# A nanobody against 3-hydroxyacyl-[acyl-carrier-protein] dehydratase

The target was 3-hydroxyacyl-[acyl-carrier-protein] dehydratase from Bacteroidota.

Target sequence: MLIPHFYSVKEFNFTDNQLKSIIELNPEHDVFKGHFPNNPVTPGVCMLQILKELTEQATNTNLFIKECSNVKFMALINPEVNPILEITIDINPLEENFKIKASASFNETVALKVNALLTQQL

Starting nanobody, numbered sequentially along the chain: QVQLVESGGGLVQAGGSLRLSCVVSGSISRGDYLGWYRQAPGKQRELVAAILYYGVKIYVDSVKGRFTISKDNAKKTVYLQMNSLKPEDTADYFCNLINLADGGKSVWGQGTQVTVSS

Nothing was measured experimentally; all structures and binding effects were computational predictions.

## The CDR loops and the target's His35 and strand edge

With histidine in place of the binder's Tyr53 and serine in place of Gly103, predicted association seemed to deteriorate relative to the starting design, which served as the template. Tyr53, in CDR2, had only grazed the target's Gln49, and Gly103, in CDR3, its Ile3, His29 and Val31. The candidate could not be placed reliably, which such light contacts did little to explain.

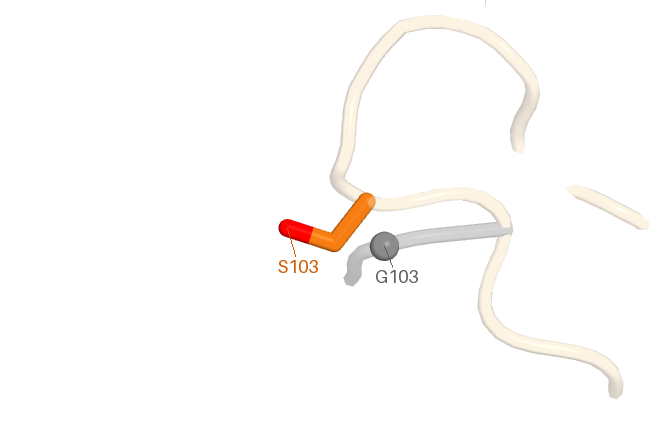
Serine in place of Gly103, with the old residue gray and the new orange; target residues, blue in these close-ups, are too distant to appear here. Throughout, dashed lines are the polar contacts of just the one model drawn; the text goes by what most predictions agree on, which may be fewer bonds.

The predicted outcome for proline in place of Gly104 and aspartate in place of Ser106, both in CDR3, was a wash. Aspartate hydrogen-bonded to the target's His35, where serine had simply packed, while proline lost glycine's faint contact with the target's Ile3 and Val31. The binder shifted, gaining packing but losing framework hydrogen bonds to the target backbone, perhaps an even trade. The template stayed.

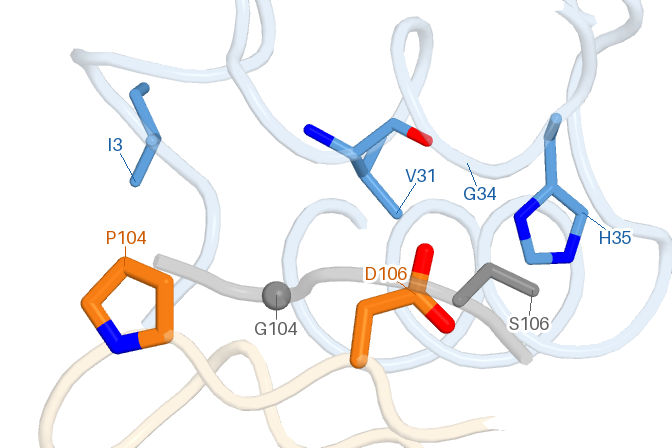
Aspartate in place of Ser106 and proline in place of Gly104, with target Ile3, Val31, Gly34 and His35.

Modelling arginine in place of Tyr33 and isoleucine in place of Val56 suggested poorer binding. Tyr33, in CDR1, had lain against the target's Val45 and hydrogen-bonded to its Gln49, while Val56, in CDR2, had met its Lys66. No dependable pose emerged. A flexible cation may have replaced the ring poorly, though the bulkier isoleucine could also have been responsible.

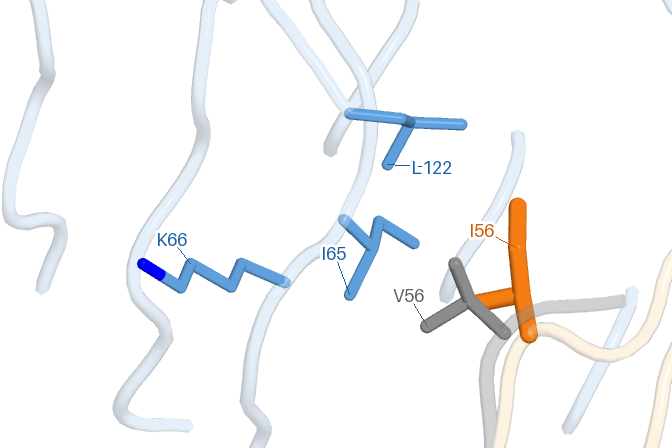
Isoleucine in place of Val56, laid onto the earlier pose, with target Ile65, Lys66 and Leu122.

Leucine in place of Ile58 and arginine in place of Ser106 reduced predicted engagement. Ile58, in CDR2, had rested on the target's Cys68 and Ser106 on its His35. Moving a branch point or adding a long, charged side chain could each have disturbed the fit, but without a trustworthy pose the cause stayed open.

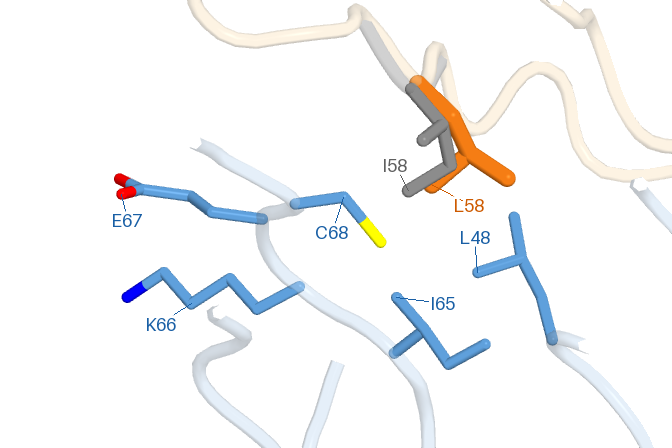
Leucine in place of Ile58, laid onto the earlier pose, with target Leu48 and Ile65 through Cys68.

For lysine in place of Tyr54 and alanine in place of Gly104, the computed outcome was positive for binding. Lysine, in CDR2, kept tyrosine's contact with the target's Phe64 but gave up Leu122 and a hydrogen bond to the Ile65 backbone. Alanine's methyl group settled against the target's nonpolar Ile3 and Val31, which glycine had only brushed. The pose shifted, trading some backbone hydrogen bonds for contacts between framework Tyr37 and the target's His35 and Phe36. Neither mutation could be credited alone, and both entered the template.

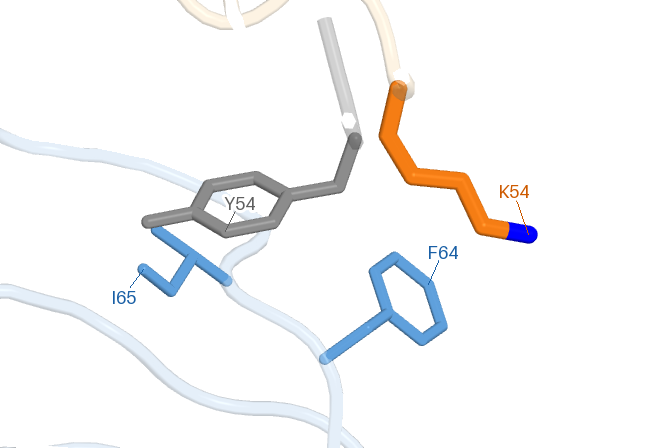
Lysine in place of Tyr54, with the old binder laid onto the new pose beside target Phe64 and Ile65.

## CDR2, CDR3 and the target's central helix

Given tyrosine in place of Lys54 and leucine in place of Ile98, the binder's engagement was predicted to be severely impaired. Tyrosine recovered its earlier contacts, but in CDR3 isoleucine's packing against the target's helical Val45 gave way to glancing contacts with Val31, Val45 and Cys46. Binder Tyr37 also let go of the target's His35 and Phe36, a loss that may have outweighed the gains.

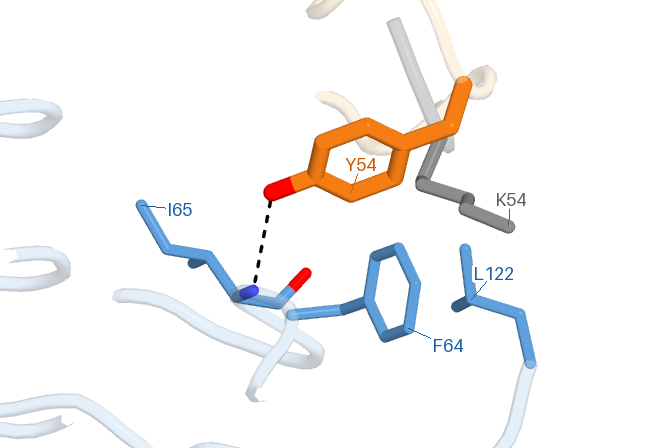
Tyrosine in place of Lys54, with target Phe64, Ile65 and Leu122.

With glutamine in place of Leu52, proline in place of Leu100 and phenylalanine in place of Ala104, association seemed to weaken in the model. In CDR2, polar glutamine only skimmed the target where leucine had nestled against its Leu48 and Ile65. In CDR3, proline kept the target's Gln49 but lost Leu2, and phenylalanine left Ile3 and Val31 for Phe6, Cys46 and Gln49. The ring's new contacts apparently did not repay the lost hydrophobic packing.

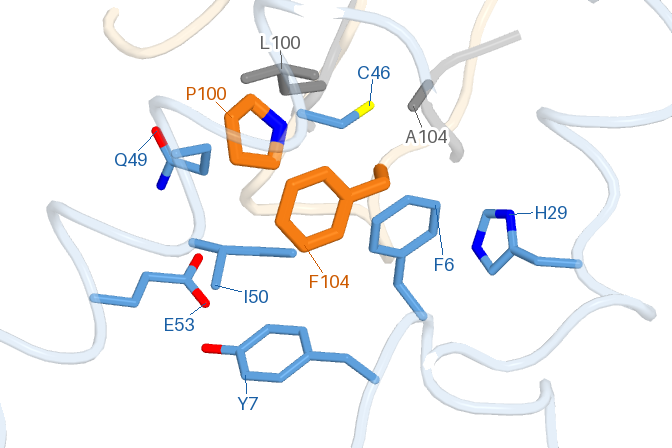
Phenylalanine in place of Ala104 and proline in place of Leu100, with target residues including Phe6, Cys46 and Gln49.

The predicted result of asparagine in place of Tyr53, isoleucine in place of Val56 and proline in place of Ala104 was a large loss. Asparagine lost tyrosine's light touch on the target's Phe64 and Gln121. Isoleucine covered the target's Phe64 through Lys66, where valine had spanned Ile65 through Cys68, and proline left Ile3 and Val31 for His29. The binder shifted, and its Tyr37 again lost the target's His35 and Phe36.

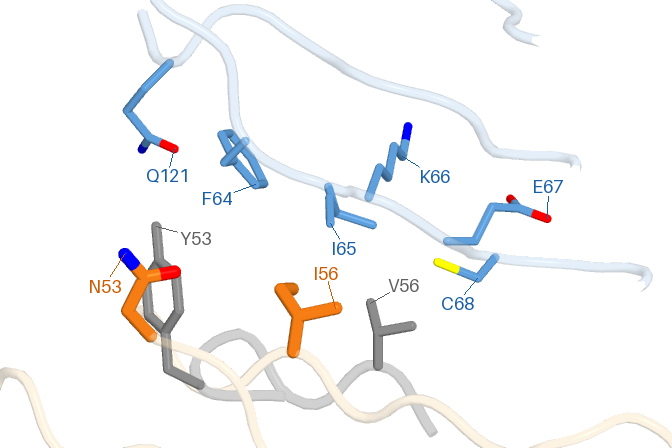
Isoleucine in place of Val56 and asparagine in place of Tyr53, with target Phe64 through Cys68 and Gln121.

Calculations on lysine in place of Arg30 and alanine in place of Gly103 suggested much poorer binding, with no reliable pose. Arg30, in CDR1, had just reached the target's Gln121, and Gly103 had skimmed its Ile3, His29 and Val31. Since lysine kept the charge, one possibility was that CDR3 needed glycine's backbone freedom.

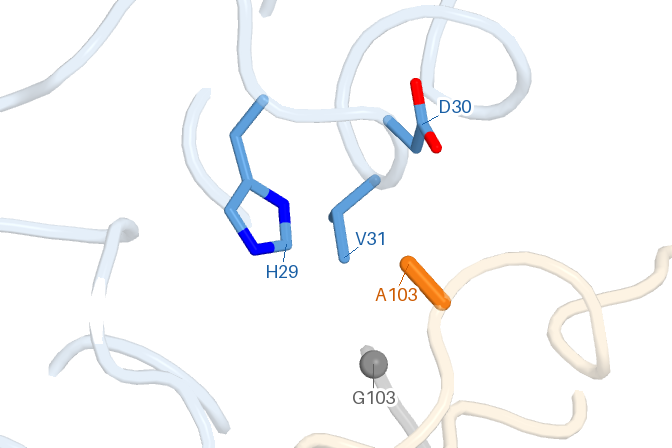
Alanine in place of Gly103, with target His29, Asp30 and Val31.

The modelled effect of phenylalanine in place of Leu52 and tyrosine in place of Lys54 was sharply reduced engagement. Leucine had sat against the target's Leu48 and Ile65, and lysine against its Phe64. The complex was too uncertain to interpret; tyrosine had been accommodated before, so suspicion fell on phenylalanine or the pairing.

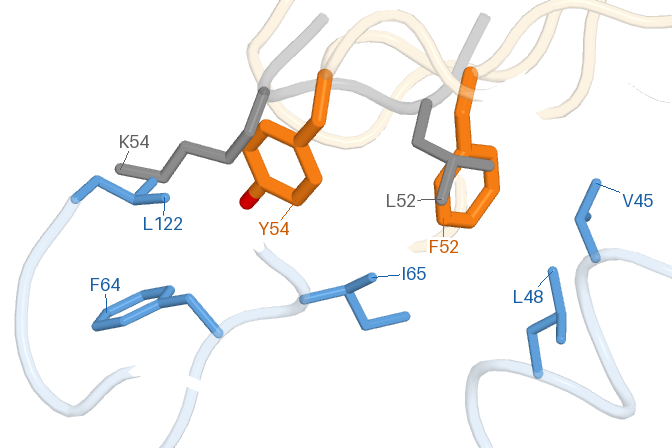
Phenylalanine in place of Leu52 and tyrosine in place of Lys54, with target Val45, Leu48, Phe64, Ile65 and Leu122.

## CDR3 and the target's amino terminus

Histidine in place of Arg30 with isoleucine in place of Leu100 was computed to be strongly negative for binding. Arg30 had been marginal, near the target's Gln121, whereas Leu100 had lain against its Leu2 and Gln49. No credible pose was found. Isoleucine branches nearer the backbone and may have fitted that spot less well despite being similarly hydrophobic.

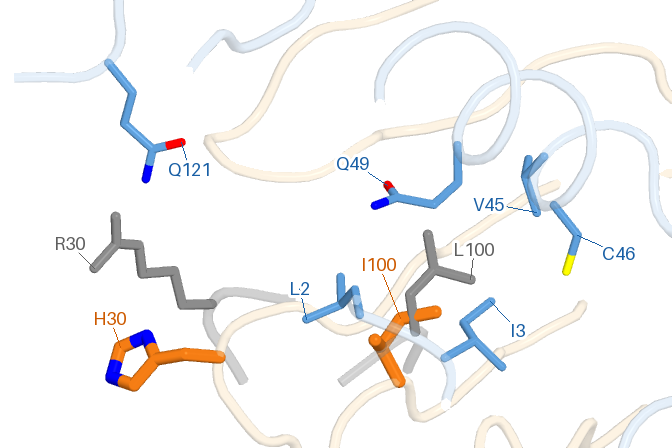
Isoleucine in place of Leu100 and histidine in place of Arg30, with target residues including Leu2, Gln49 and Gln121.

With phenylalanine in place of Leu100 and threonine in place of Ser106, engagement was expected to be greatly impaired, and the binder again had no settled placement. Ser106 had only brushed the target's Gly34 and His35, so replacing leucine with a broad, rigid ring beside the target's Leu2 and Gln49 seemed the likelier cause.

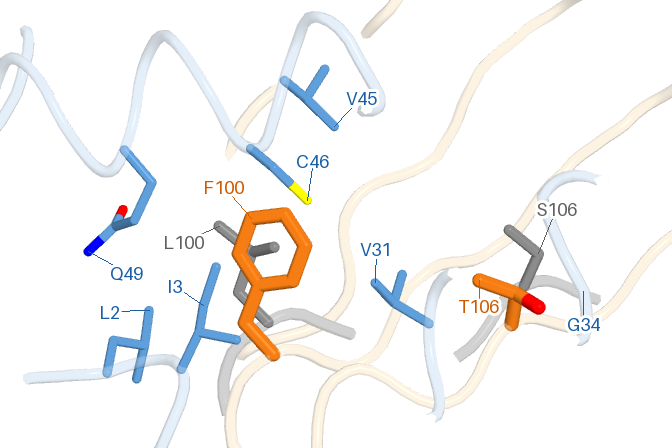
Phenylalanine in place of Leu100 and threonine in place of Ser106, with target residues including Leu2, Gly34 and Gln49.

With asparagine in place of Ala101 and aspartate in place of Gly103, predicted association seemed to deteriorate greatly. These CDR3 residues had made only faint contacts, alanine with the target's Leu2 and glycine with its Ile3, His29 and Val31. The pose became unreliable, as with the other replacements of Gly103, hinting again at a role in loop shape.

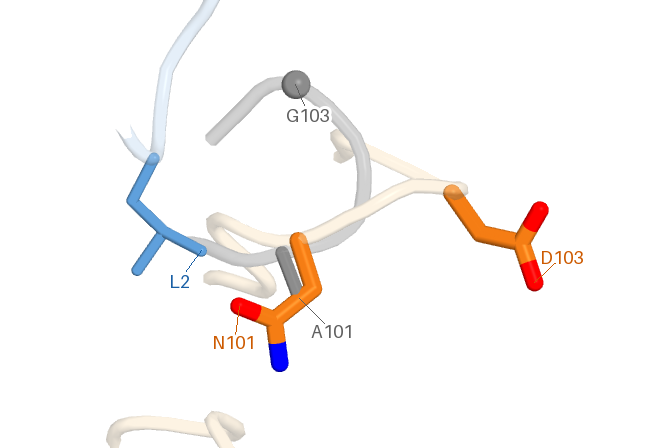
Aspartate in place of Gly103 and asparagine in place of Ala101, laid onto the earlier pose, with target Leu2.

## The target's strand edge and neighbouring helices

The predicted outcome for tyrosine in place of Lys54, alanine in place of Val56 and glycine in place of Ala104 was a gain. Tyrosine kept the target's Phe64 and added a hydrogen bond to its Gln121. Alanine touched only the target's Ile65 and Glu67, glycine loosened the contact with Ile3 and Val31, and binder Ile58 took over the target's Leu48 from Leu52.

This candidate became the template. Two mutations were reversions, so Ala56 alone separated it from the starting design and accounted for the predicted advantage over that sequence. A smaller side chain perhaps let CDR2 sit better against the strand.

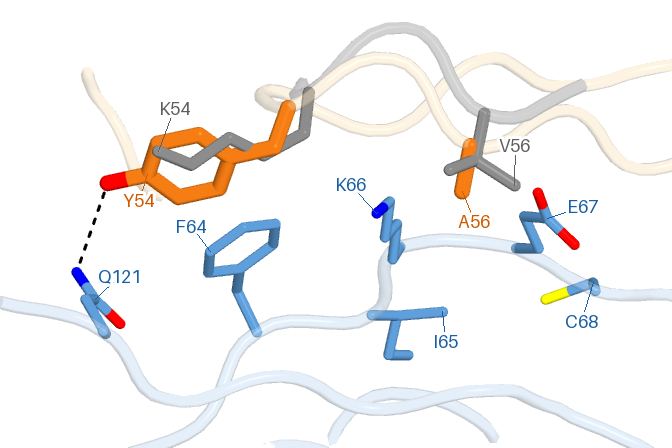
Alanine in place of Val56 and tyrosine in place of Lys54, with target Phe64 through Cys68 and Gln121.

Modelling arginine in place of Leu52 and valine in place of Ile98 pointed to poorer binding. Arginine made no lasting contact where leucine had met the target's Ile65, and the shorter valine lost the target's Pro43, merely grazing Val45. Both mutations removed nonpolar packing, a plausible reason for the decline.

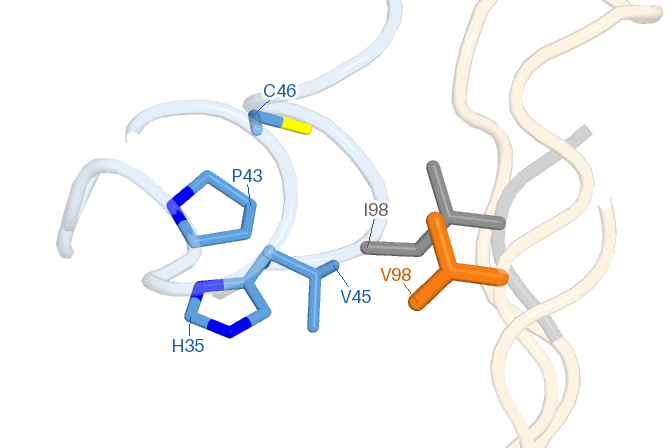
Valine in place of Ile98, with target His35, Pro43, Val45 and Cys46.

Phenylalanine in place of Tyr54 and glutamine in place of Gly104 left predicted engagement far below the template's. Phenylalanine lacked the hydroxyl that probably supplied tyrosine's bond to the target's Gln121, and glutamine put polar bulk where glycine had skimmed the target's Ile3 and Val31. With no dependable pose, either could have been responsible.

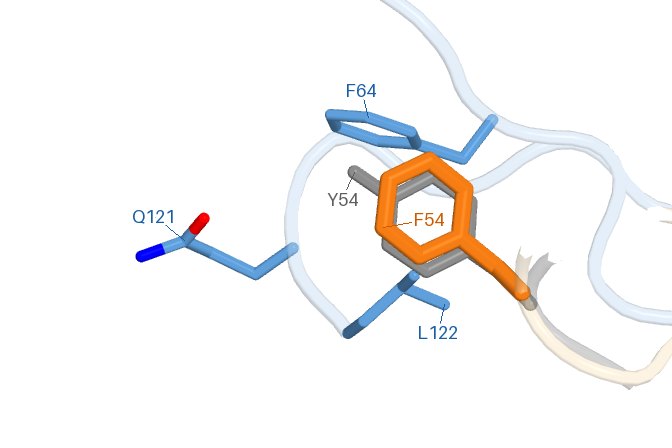
Phenylalanine in place of Tyr54, with target Phe64, Gln121 and Leu122.

For serine in place of Asp32 and leucine in place of Ile98, the computed outcome was positive for binding, and both were carried forward. Neither residue at CDR1 position 32 held a steady target contact, and leucine exchanged packing on the target's Pro43 for light contact with Val31, Val45 and Cys46. These contacts did not explain the gain. Leu98 had earlier accompanied a large loss, so removing the charge at 32, or the different background, may have mattered.

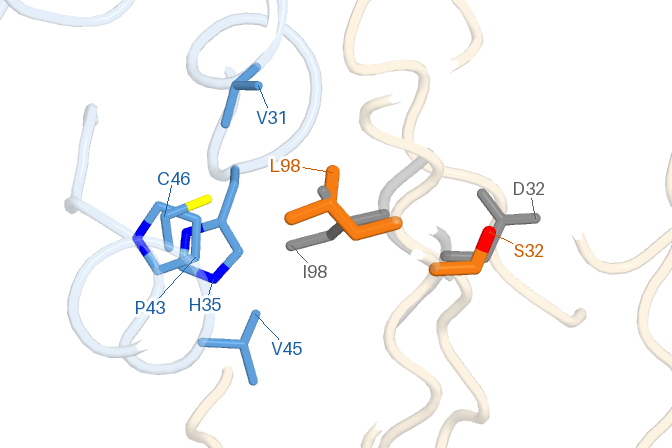
Leucine in place of Ile98 and serine in place of Asp32, with target Val31, His35, Pro43, Val45 and Cys46.

Given tyrosine in place of Ala56 and methionine in place of Gly104, engagement was predicted to be badly impaired. The binder adopted a different pose: position 56 left the target's Ile65 and Glu67 for Asp30 and Val31, while position 104 moved from near Val31 to graze Glu67 and Cys68. The original arrangement probably had too little room for this added bulk.

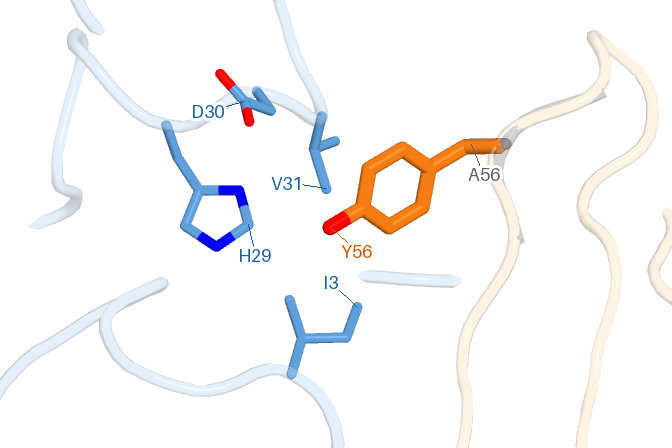
Tyrosine in place of Ala56, with the old binder laid onto the new pose beside target Ile3, His29, Asp30 and Val31.

With threonine in place of Ser29, phenylalanine in place of Leu52 and aspartate in place of Ser106, modelled association seemed to deteriorate. Position 29, in CDR1, still made no steady contact. Phenylalanine added the target's Val45 and Leu48 to Ile65, and aspartate, where serine had only brushed the target's Gly34, hydrogen-bonded to His35 and its backbone. Binder Tyr54, however, lost its bond to the target's Gln121. The added contacts did not translate into a predicted gain, and the template stayed.

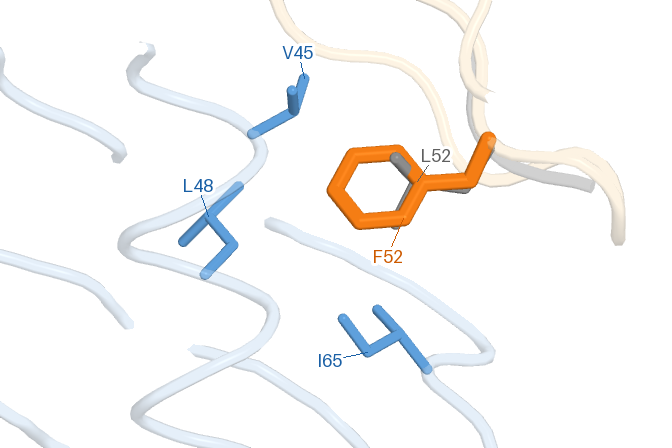
Phenylalanine in place of Leu52, with target Val45, Leu48 and Ile65.

## What the target wants from a binder

The best design carried Ser32, Ala56 and Leu98. It was predicted to bind far better than the starting nanobody, with moderate confidence in its interface.

Final sequence: QVQLVESGGGLVQAGGSLRLSCVVSGSISRGSYLGWYRQAPGKQRELVAAILYYGAKIYVDSVKGRFTISKDNAKKTVYLQMNSLKPEDTADYFCNLLNLADGGKSVWGQGTQVTVSS

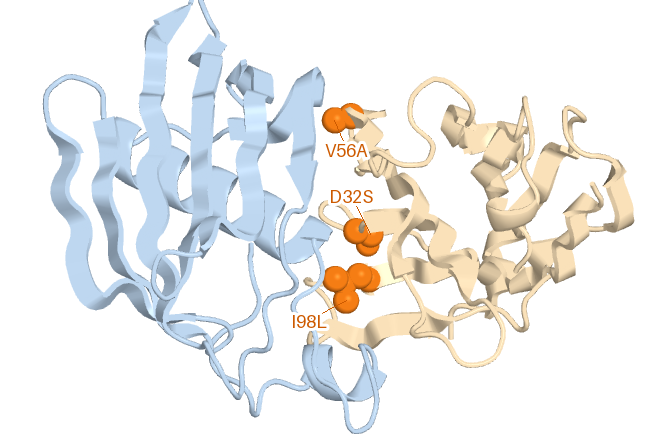
The final complex, target pale blue and binder pale orange, with side chains differing from the start as orange spheres.

The predictions favored a largely hydrophobic surface edged with hydrogen bonds. In CDR2, that meant Leu52 against the target's Ile65, Tyr54 against its Phe64 and bonded to Gln121, a small Ala56 beside the strand, and Ile58 against its Leu48, Cys68, Val71 and Phe73. Binder Tyr33 covered the target's Val45 and bonded to Gln49, while Leu100 met its Leu2, Ile3 and Gln49.

The unmutated framework also carried much of the interface. Its Tyr37, Arg45 and Trp108 gathered around the target's Phe36, with Tyr37 bonded to His35. Its Leu47 and Val60 covered the target's Phe73, and its Asp61 formed a salt bridge with the target's Lys72.

The predictions favored keeping glycine at binder position 103, glycine or alanine at 104, and leucine at 52 and 100. They disfavored bulk at 56 and 104, and polar or aromatic replacements at 52. Only Ala56 was isolated, so the other preferences, including Ser32 with Leu98, remained inferences from mutations made together.